# Reading an antibody interface on an ArsR-family regulator, one replacement at a time

The surface covered by the binder is a short loop and the helical stretches on either side of it. The target is an ArsR family transcriptional regulator from Pseudomonadota, a family of DNA-binding proteins. The binder is an antibody Fv, with chains VH and VL. Every structure and every binding outcome below is computed; none has been measured.

Target sequence: MVKFEDSRLDRTFSALSDPTRRALLARLQEQDGLSISTLAQPFAMSLPAVMKHLDVLSDAGLITRVKTGRVVSCRLNADPMEEAMGWLARYQQFWSQRLDALEAMLNEGHGEVRPDEGPKGGADRR

Starting binder, VH and VL: VH: EVQLVESGGGLVQPGGSLRLSCAASGFTFSKYAMTWVRQAPGKGLEWVSVISIVGNTNYADSVKGRFTISRHNSKNTLFLQMNSLRAEDTAVYYCARTNDRTFSLVWGQGTTVTVSS VL: DIQMTQSPSSLSASVGDRVTITCRASQSIDDYLNWYQQKPGKAPKLLIFAASSLHTGAPSRFSGSGSGTDFTLTISSLQPEDFATYYCQQSYDHAALTFGQGTKLEIK

In silico complex, binder last:
């Protein structure tokens, strides 16, 4: 089997393709450093089931686990998301034109908008 | 503060169906797992069902296959659909929210279901 | 599911007595154990969480102890308002939030 050079990128997208794993990451985004027990509480799952999800996230580099005494805490690591976002940015042009068209229509019909107070689209149109 | 108000209880014949509702307020409903707990007259508390923030569910063996827990996050409402009701399902049904810090339950006031001929 | 067994199922005591109620889990649940008080016609109220942490507003005469499989709720000096039923509840398995069968405390 031929190995892909972006096996890390594949693991990132695979890890993000599950609603439970995305919700786990969102919870850590709001409250980083939660214990596994506290992180898992609202997911109503057995501990083995939660650990499988955390293993997938950890293998993708999206979380790290830190042991302090008997307590294992989870911390968010967004670095793999930056790589995934970079890949997605190749396709940004396909929806940026829609935002520019909307901005032009709003500016044409509503008079002057201060360049520094308008949507970011004003700067992008340049 | 946190309020959980159950409704939809009543008298129903064996084999019948009933849908309980729980209206939630005073907290961000979508961020908490929700639970039903029941108590038969003169008996103890029995956990019935749980639903997670991502929609995963689990049930006590005594109700599995007959009861369905669900939630509408946009309406701040928890539901329990109860089918094929039996006399032993007669109970006060409590809606409860988990506390993600203490892992304890915050309780509603309960709604009474009576399954009788 | 984790089975929770309370003992005794009922007891009678006088005001001022020291009362002890026990709860045993079918497997280790570390300290993930809550105690509730329930009076007739009312929803349960939290007394103790994390086996030994007193809930805000619960009277200081209530204490909890234990870890693993064996847990104890103690009332150091029983008051008339403590006439109620007490339940332990494990919070270790988030998928099945099981309760003990309850202990009915009656005042002589």
């Amino acid at each position: 089997m031929v190995k892909f050079e972006d096996s890390r990128l594949d693991r990132t997208f695979s890890a993000l393709s599950d609603p439970t794993r995305r919700a786990l990451l969102a919870r850590l985004q709001e409250q980083d450093g939660l214990s596994i027990s506290t992180l898992a509480q609202p997911f109503a799952m057995s501990l083995p089931a939660v650990m499988k999800h955390l293993d997938v996230l950890s293998d993708a580099g999206l979380i790290t686990r830190v042991k302090t005494g008997r307590v294992v805490s989870c911390r968010l690591n967004a670095d793999p998301m930056e790589e995934a976002m970079g890949w997605l940015a190749r396709y940004q042009q396909f929806w940026s034109q829609r935002l520019d068209a909307l901005e032009a229509m709003l500016n044409e019909g509503h008079g002057e908008v201060r360049p520094d107070e308008g949507p970011k689209g004003g700067a992008d149109r340049r | 503060e946190v309020q959980l108000v159950e409704s939809g209880g009543g008298l129903v014949q064996p084999g019948g169906s009933l849908r309980l509702s729980c209206a939630a307020s005073g907290f961000t409903f979508s961020k908490y797992a929700m639970t039903w707990v029941r108590q038969a007259p003169g008996k103890g508390l029995e956990w019935v069902s749980v639903i997670s923030i991502v929609g995963n569910t689990n049930y006590a063996d005594s109700v599995k296959g007959r009861f369905t827990i669900s939630r509408h996050n946009s309406k701040n409402t928890l539901f329990l659909q109860m089918n094929s009701l039996r006399a032993e399902d007669t109970a006060v049904y409590y809606c409860a929210r988990t506390n993600d810090r203490t892992f304890s339950l915050v309780w509603g006031q309960g709604t009474t279901v009576t399954v009788s001929s | 599911d984790i089975q929770m067994t309370q003992s005794p199922s009922s007891l009678s005591a006088s005001v001022g007595d020291r009362v002890t109620i026990t709860c045993r889990a079918s497997q280790s649940i570390d300290d993930y154990l809550n105690w509730y008080q329930q009076k007739p016609g009312k929803a349960p109220k939290l007394l103790i969480f994390a086996a030994s942490s007193l809930h805000t507003g619960a009277p200081s005469r209530f204490s909890g102890s234990g870890s693993g499989t064996d847990f104890t709720l103690t009332i150091s000096s029983l008051q008339p308002e403590d006439f109620a039923t007490y339940y332990c509840q494990q919070s270790y398995d988030h998928a099945a939030l099981t309760f003990g069968q309850g202990t009915k405390l009656e005042i002589k």

Numbering runs sequentially along each chain. The target's loop, Pro42 to Ser46, is mostly nonpolar and offers Phe43, Ala44 and Met45. In the starting model, VH Ala33, Val50, Ser52, Ile53 and Val54 lie against it, joined by VL His94 and Ala95. On the helices, VH Lys31 pairs with target Glu30, VH Asp100 with target Arg27, and VH Phe103 sits on Ser37, Thr38 and Gln41. Each mutant below is compared with the parent sequence, meaning the best design so far.

## VH Ser52Asp

Relative to the parent sequence, Ser52Asp is predicted to make the interaction with the target stronger, and it is carried forward. Ser52 rests on target Phe43 and Ala44. Asp52 keeps both contacts, and its side chain adds a hydrogen bond to the backbone of Ala44. The longer, charged side chain probably helps by making that bond. Nearby, VL His94 gains hydrogen bonds to Gln41 and the Ala40 backbone, while VH Thr98 loses its contacts with Gln41.

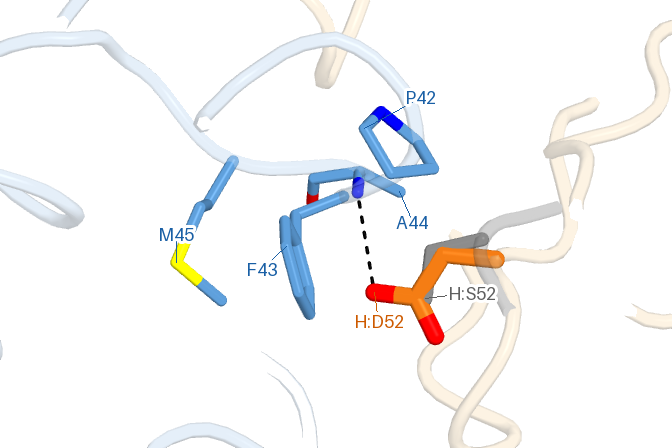
VH Ser52 (gray) and its replacement Asp52 (orange) beside target residues Pro42, Phe43, Ala44 and Met45 (blue). Throughout, dashed lines are the polar contacts of just the one model drawn; a bond that most other predictions lack is treated as absent in the text.

## VH Asp52Ala with VL Ala95Trp

In the event of Asp52Ala and Ala95Trp together, affinity for the target will probably decrease by a large margin, so the parent sequence stands. Asp52 holds the Ala44 backbone, and VL Ala95 sits against target Met45. The model places neither new side chain reliably. Alanine cannot make aspartate's side-chain hydrogen bond, and tryptophan is far bulkier than alanine; either change could plausibly hurt, and this mutant cannot separate them.

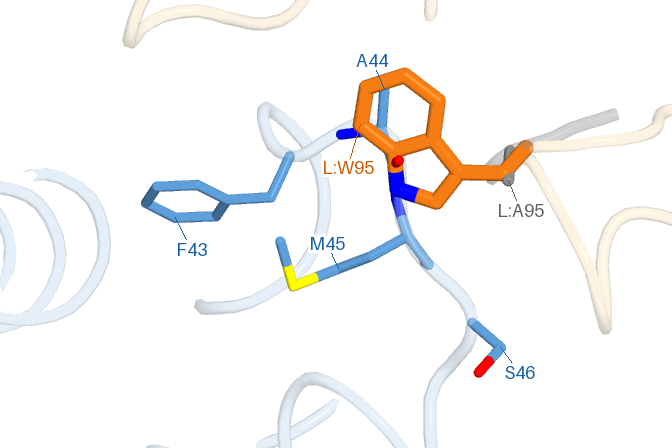
VL Ala95Trp laid onto the earlier design's pose, near target Phe43, Ala44, Met45 and Ser46.

## VH Val50Ala

What Val50Ala is predicted to do to binding, relative to the parent sequence, is reduce it; the parent is kept. Val50 lies against target Ala44, whereas Ala50 only grazes it. The likely reason is size: the smaller side chain leaves less nonpolar contact.

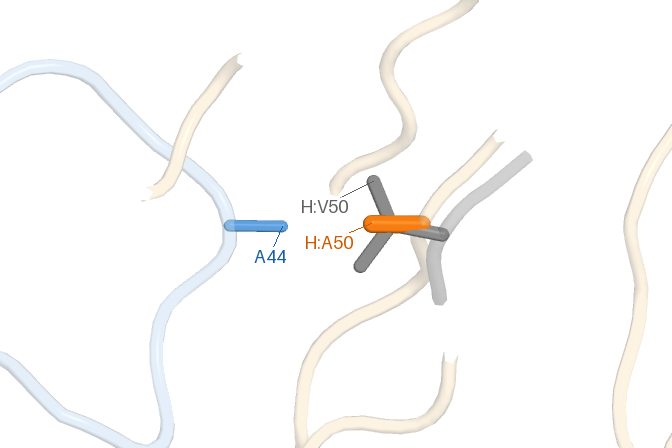
VH Val50Ala beside target Ala44.

## VH Asp52Arg

With Asp52Arg present, the binder's hold on the target is predicted to loosen greatly, and the replacement is dropped. Asp52 touches Phe43 and Ala44 and bonds to the Ala44 backbone. Arg52 has no dependable modelled position, so its contacts cannot be read. It is much longer and carries the opposite charge, which may make it a poor fit where aspartate was accommodated.

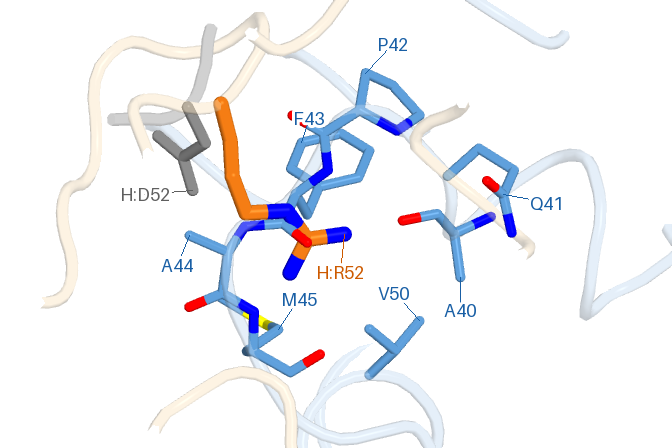
VH Asp52Arg laid onto the earlier design's pose, with target Ala40, Gln41, Pro42, Phe43, Ala44, Met45 and Val50.

## VL His94Asn

Relative to the parent sequence, His94Asn is predicted to make the interaction with the target stronger, and it joins the parent. The contacts do not explain this. His94 packs against target Ala40 and Gln41, with hydrogen bonds to the Gln41 side chain and to the backbones of Ala40 and Phe43. Asn94 makes only light contact from Ala40 through Met45, apart from Pro42.

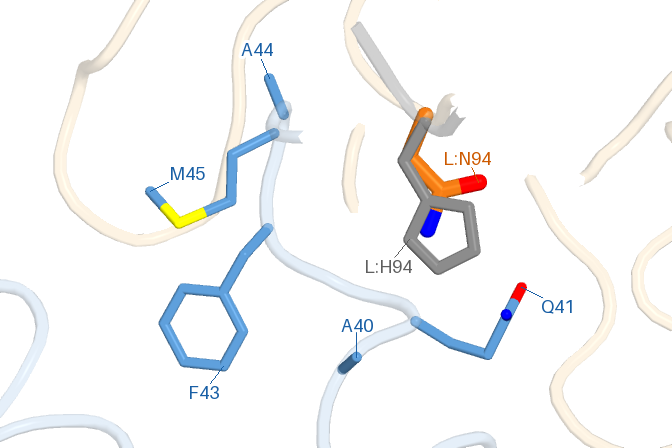
VL His94Asn near target Ala40, Gln41, Phe43, Ala44 and Met45.

## VH Val54Leu with VL Tyr92Ile

In the event of Val54Leu and Tyr92Ile together, affinity for the target will probably increase, and both replacements are carried forward. Val54 touches Pro19 and Thr20 on a target helix; the larger Leu54 also reaches Ala23 and Phe43. Tyr92 has only slight contact with target Leu47 and Pro48, while Ile92 packs against Leu47 and pairs with it backbone to backbone. VL Tyr32 also reaches Leu47, and the side chains of VL Asp93 and Asn94 bond to the backbones of Ser46 and Gln41. Added nonpolar contact may account for the gain, but the two replacements share the credit.

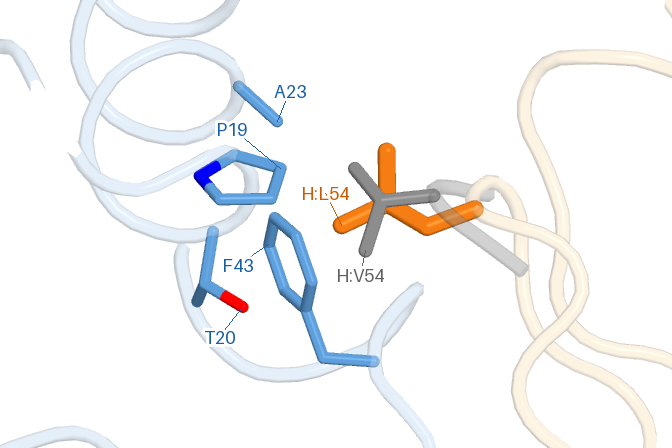
VH Val54Leu beside target Pro19, Thr20, Ala23 and Phe43.

## VH Leu54Thr

What Leu54Thr is predicted to do to binding, relative to the parent sequence, is reduce it, so leucine stays. Leu54 covers target Pro19, Thr20, Ala23 and Phe43; Thr54 keeps only Phe43. Threonine is smaller and more polar, which probably suits this nonpolar patch less well. VH Asp100 gains a salt bridge with target Arg27, evidently without making up the loss.

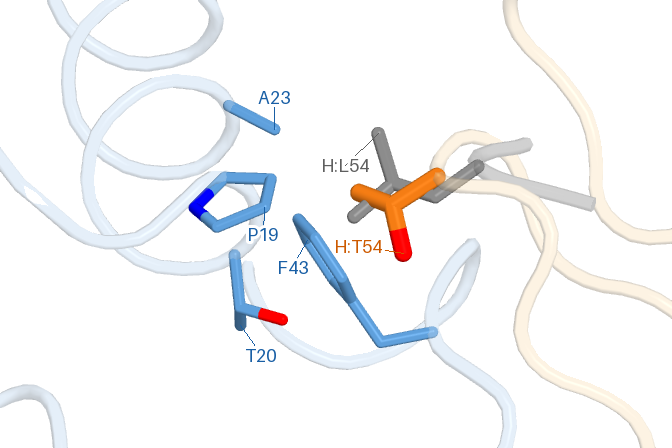
VH Leu54Thr beside target Pro19, Thr20, Ala23 and Phe43.

## VH Phe103Leu

With Phe103Leu present, the binder's hold on the target is predicted to stay about the same, and the parent sequence is unchanged. Phe103 packs against target Ser37, Thr38 and Gln41; Leu103 keeps only Gln41. Elsewhere, VL Asp31 forms a salt bridge with target Arg70, which may offset the lost contact.

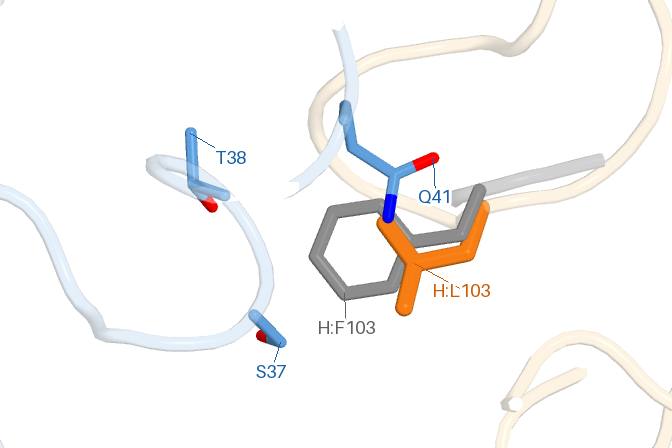
VH Phe103Leu beside target Ser37, Thr38 and Gln41.

## VH Phe103Val

Relative to the parent sequence, Phe103Val is predicted to make the interaction with the target weaker, and phenylalanine is retained. Val103, like Leu103, packs only against target Gln41, so the list of contacts does not distinguish the two. Valine is the smaller, and may simply fill the space less well.

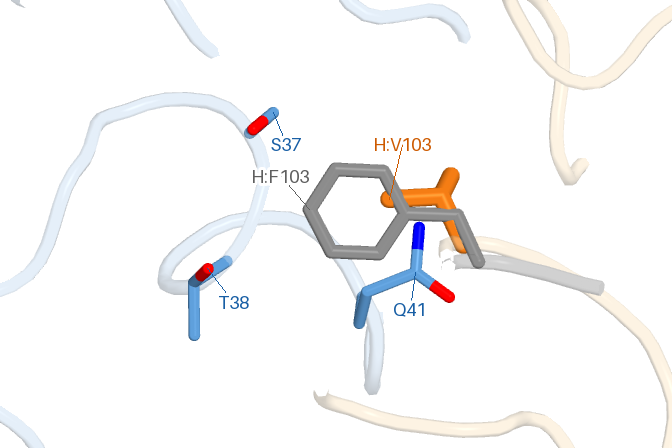
VH Phe103Val beside target Ser37, Thr38 and Gln41.

## VH Asp100Glu

In the event of Asp100Glu, affinity for the target will probably stay put, and the parent sequence remains. In the current parent model, Asp100 merely brushes target Thr38. The longer Glu100 forms a salt bridge with target Arg27. Both side chains are negatively charged, which may be why they are predicted to perform alike.

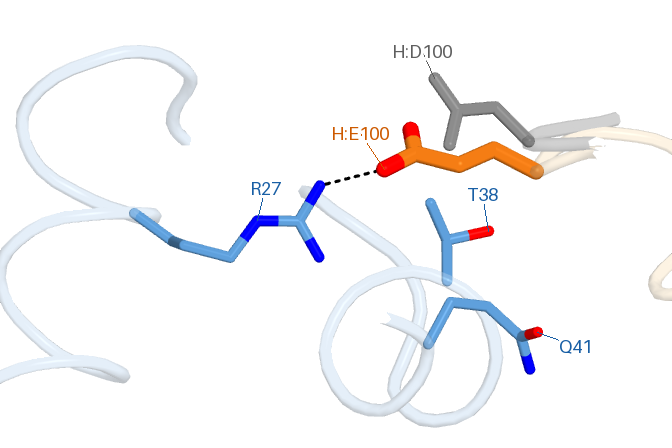
VH Asp100Glu near target Arg27, Thr38 and Gln41.

## VH Leu54Tyr with VH Asp100Arg

What Leu54Tyr and Asp100Arg together are predicted to do to binding, relative to the parent sequence, is reduce it severely; neither is kept. Leu54 covers Pro19, Thr20, Ala23 and Phe43, and Asp100 lies lightly on Thr38. Neither new side chain has a trustworthy position. Arg100 would bring positive charge toward target Arg27, a plausible source of repulsion, but tyrosine's bulk and polarity could also contribute.

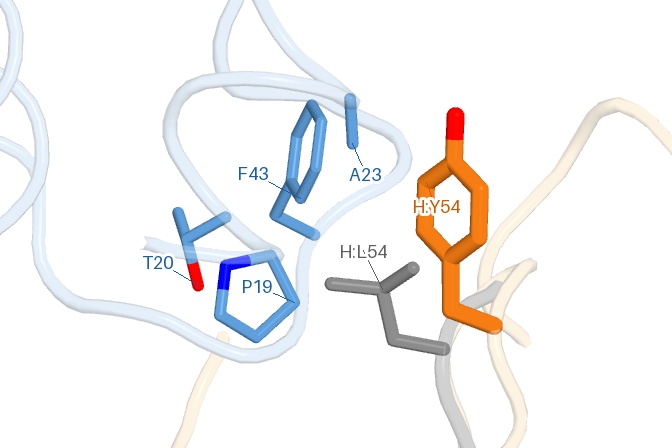
VH Leu54Tyr near target Pro19, Thr20, Ala23 and Phe43.

## VH Asp52Thr with VL Asp93Asn

With Asp52Thr and Asp93Asn both present, the binder's hold on the target is predicted to loosen greatly, and the parent sequence is kept. The two aspartates use their side chains to bond to the backbones of Ala44 and Ser46 respectively. The new contacts cannot be read with confidence. Both replacements remove a negative charge, which may matter, but the loss cannot be divided between them.

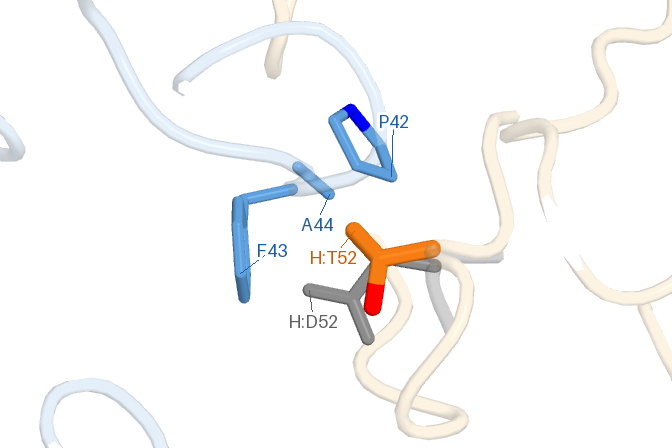
VH Asp52Thr laid onto the earlier design's pose, near target Pro42, Phe43 and Ala44.

## VL Asp93Glu

Relative to the parent sequence, Asp93Glu is predicted to make the interaction with the target weaker, so aspartate remains. Glu93 still packs against target Ser46 but loses the hydrogen bond to its backbone. VL Ile92 and Ala95 also lose their packing on Leu47 and Met45, though Asn94 gains a bond to the Phe43 backbone. Since the charge is unchanged, the extra length is the likelier problem.

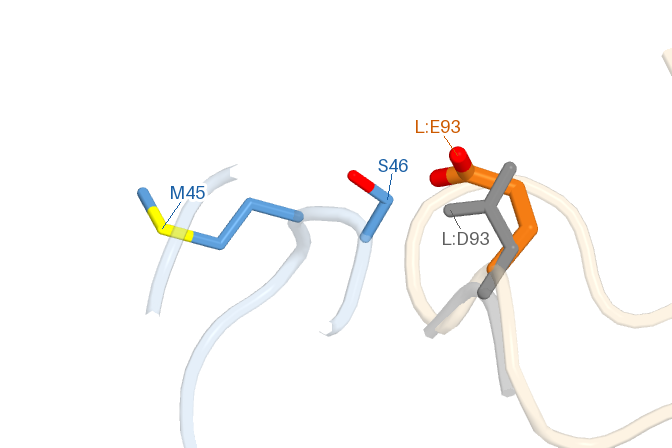
VL Asp93Glu near target Met45 and Ser46.

## VL Ala95Gly

In the event of Ala95Gly, affinity for the target will probably stay put, and the parent sequence is unchanged. Ala95 packs against target Met45, while Gly95 has only faint contact with Ala44 and Met45. Alanine's side chain is a single methyl group, so removing it may cost little.

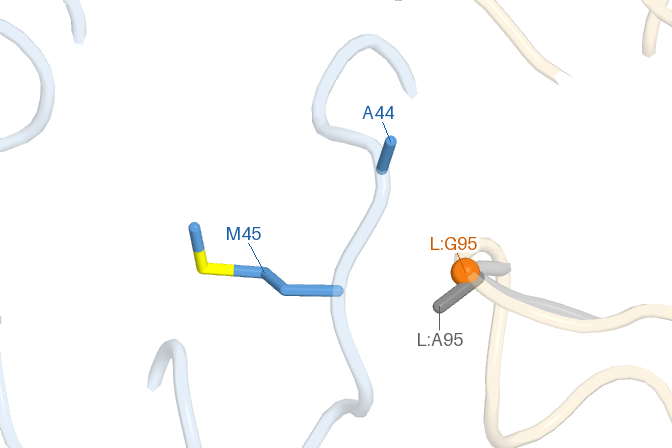
VL Ala95Gly near target Ala44 and Met45.

## VH Leu54Ala

What Leu54Ala is predicted to do to binding, relative to the parent sequence, is reduce it, and leucine is retained. Ala54 keeps target Pro19 and Thr20 but gives up Ala23 and Phe43, probably because it is too small. VH Asn56 gains a hydrogen bond to Thr20 and Asp100 a salt bridge with Arg27, yet VL Tyr32 and Ile92 lose their contacts with Leu47.

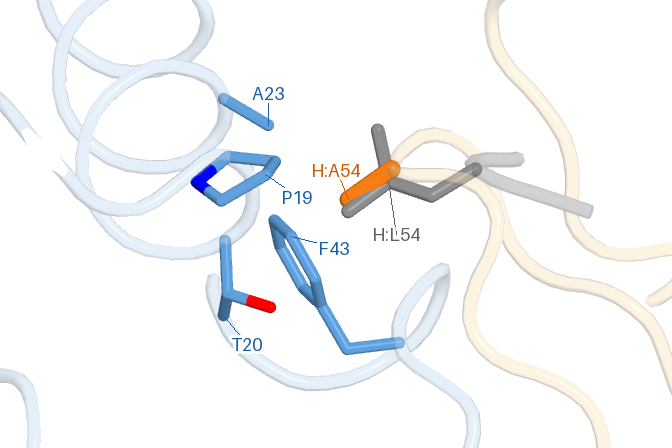
VH Leu54Ala beside target Pro19, Thr20, Ala23 and Phe43.

## VH Asp100Asn

With Asp100Asn present, the binder's hold on the target is predicted to loosen, and aspartate stays. Asp100 has only slight contact with Thr38; Asn100 lies just as lightly near Arg27, Thr38 and Gln41. Contacts alone say little here. The lost negative charge, close to a positively charged arginine, is a reasonable explanation.

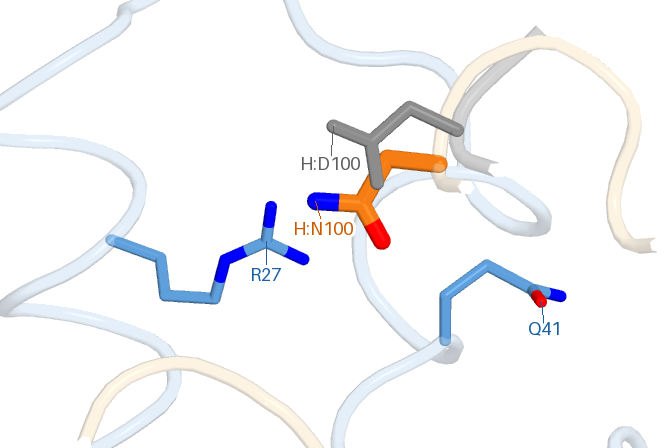
VH Asp100Asn near target Arg27 and Gln41.

## The overall best and what this target wants

The overall best design carries VH Ser52Asp and Val54Leu with VL Tyr92Ile and His94Asn. It is predicted to bind far more strongly than the starting design, through an interface modelled with moderate confidence.

Final binder, VH and VL: VH: EVQLVESGGGLVQPGGSLRLSCAASGFTFSKYAMTWVRQAPGKGLEWVSVIDILGNTNYADSVKGRFTISRHNSKNTLFLQMNSLRAEDTAVYYCARTNDRTFSLVWGQGTTVTVSS VL: DIQMTQSPSSLSASVGDRVTITCRASQSIDDYLNWYQQKPGKAPKLLIFAASSLHTGAPSRFSGSGSGTDFTLTISSLQPEDFATYYCQQSIDNAALTFGQGTKLEIK

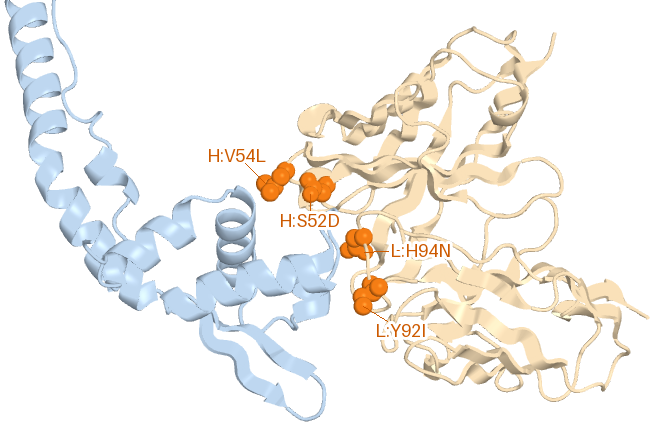
The whole final complex, with the target in pale blue, the binder in pale orange, and the side chains that differ from the start as orange spheres.

The predictions favor a binder that packs nonpolar side chains around the target's loop and bonds to its backbone. At VH 52 they favor aspartate, which touches Phe43 and Ala44; arginine alone is strongly disfavored, while alanine and threonine were tried only alongside other replacements. At VH 54, leucine suits the patch formed by Pro19, Thr20, Ala23 and Phe43, and both alanine and threonine fall short. VH 50 prefers valine to alanine against Ala44. VH 103 accepts phenylalanine or leucine, but not valine.

Near Arg27, VH 100 does best with a negative charge, whether aspartate or glutamate. VL 93 favors aspartate over the longer glutamate beside Ser46. VL 95 tolerates alanine or glycine near Met45; tryptophan there is suspect, though never tested alone. Isoleucine at VL 92 looks useful against Leu47, but it arrived together with VH Leu54. Asparagine at VL 94 is favored over histidine for reasons the contacts leave open.

What to avoid, on these predictions, is trimming the nonpolar side chains at VH 50 and 54, or removing the negative charge at VH 100. A newly gained salt bridge is no guarantee either: those to Arg27 accompany both neutral and weaker mutants.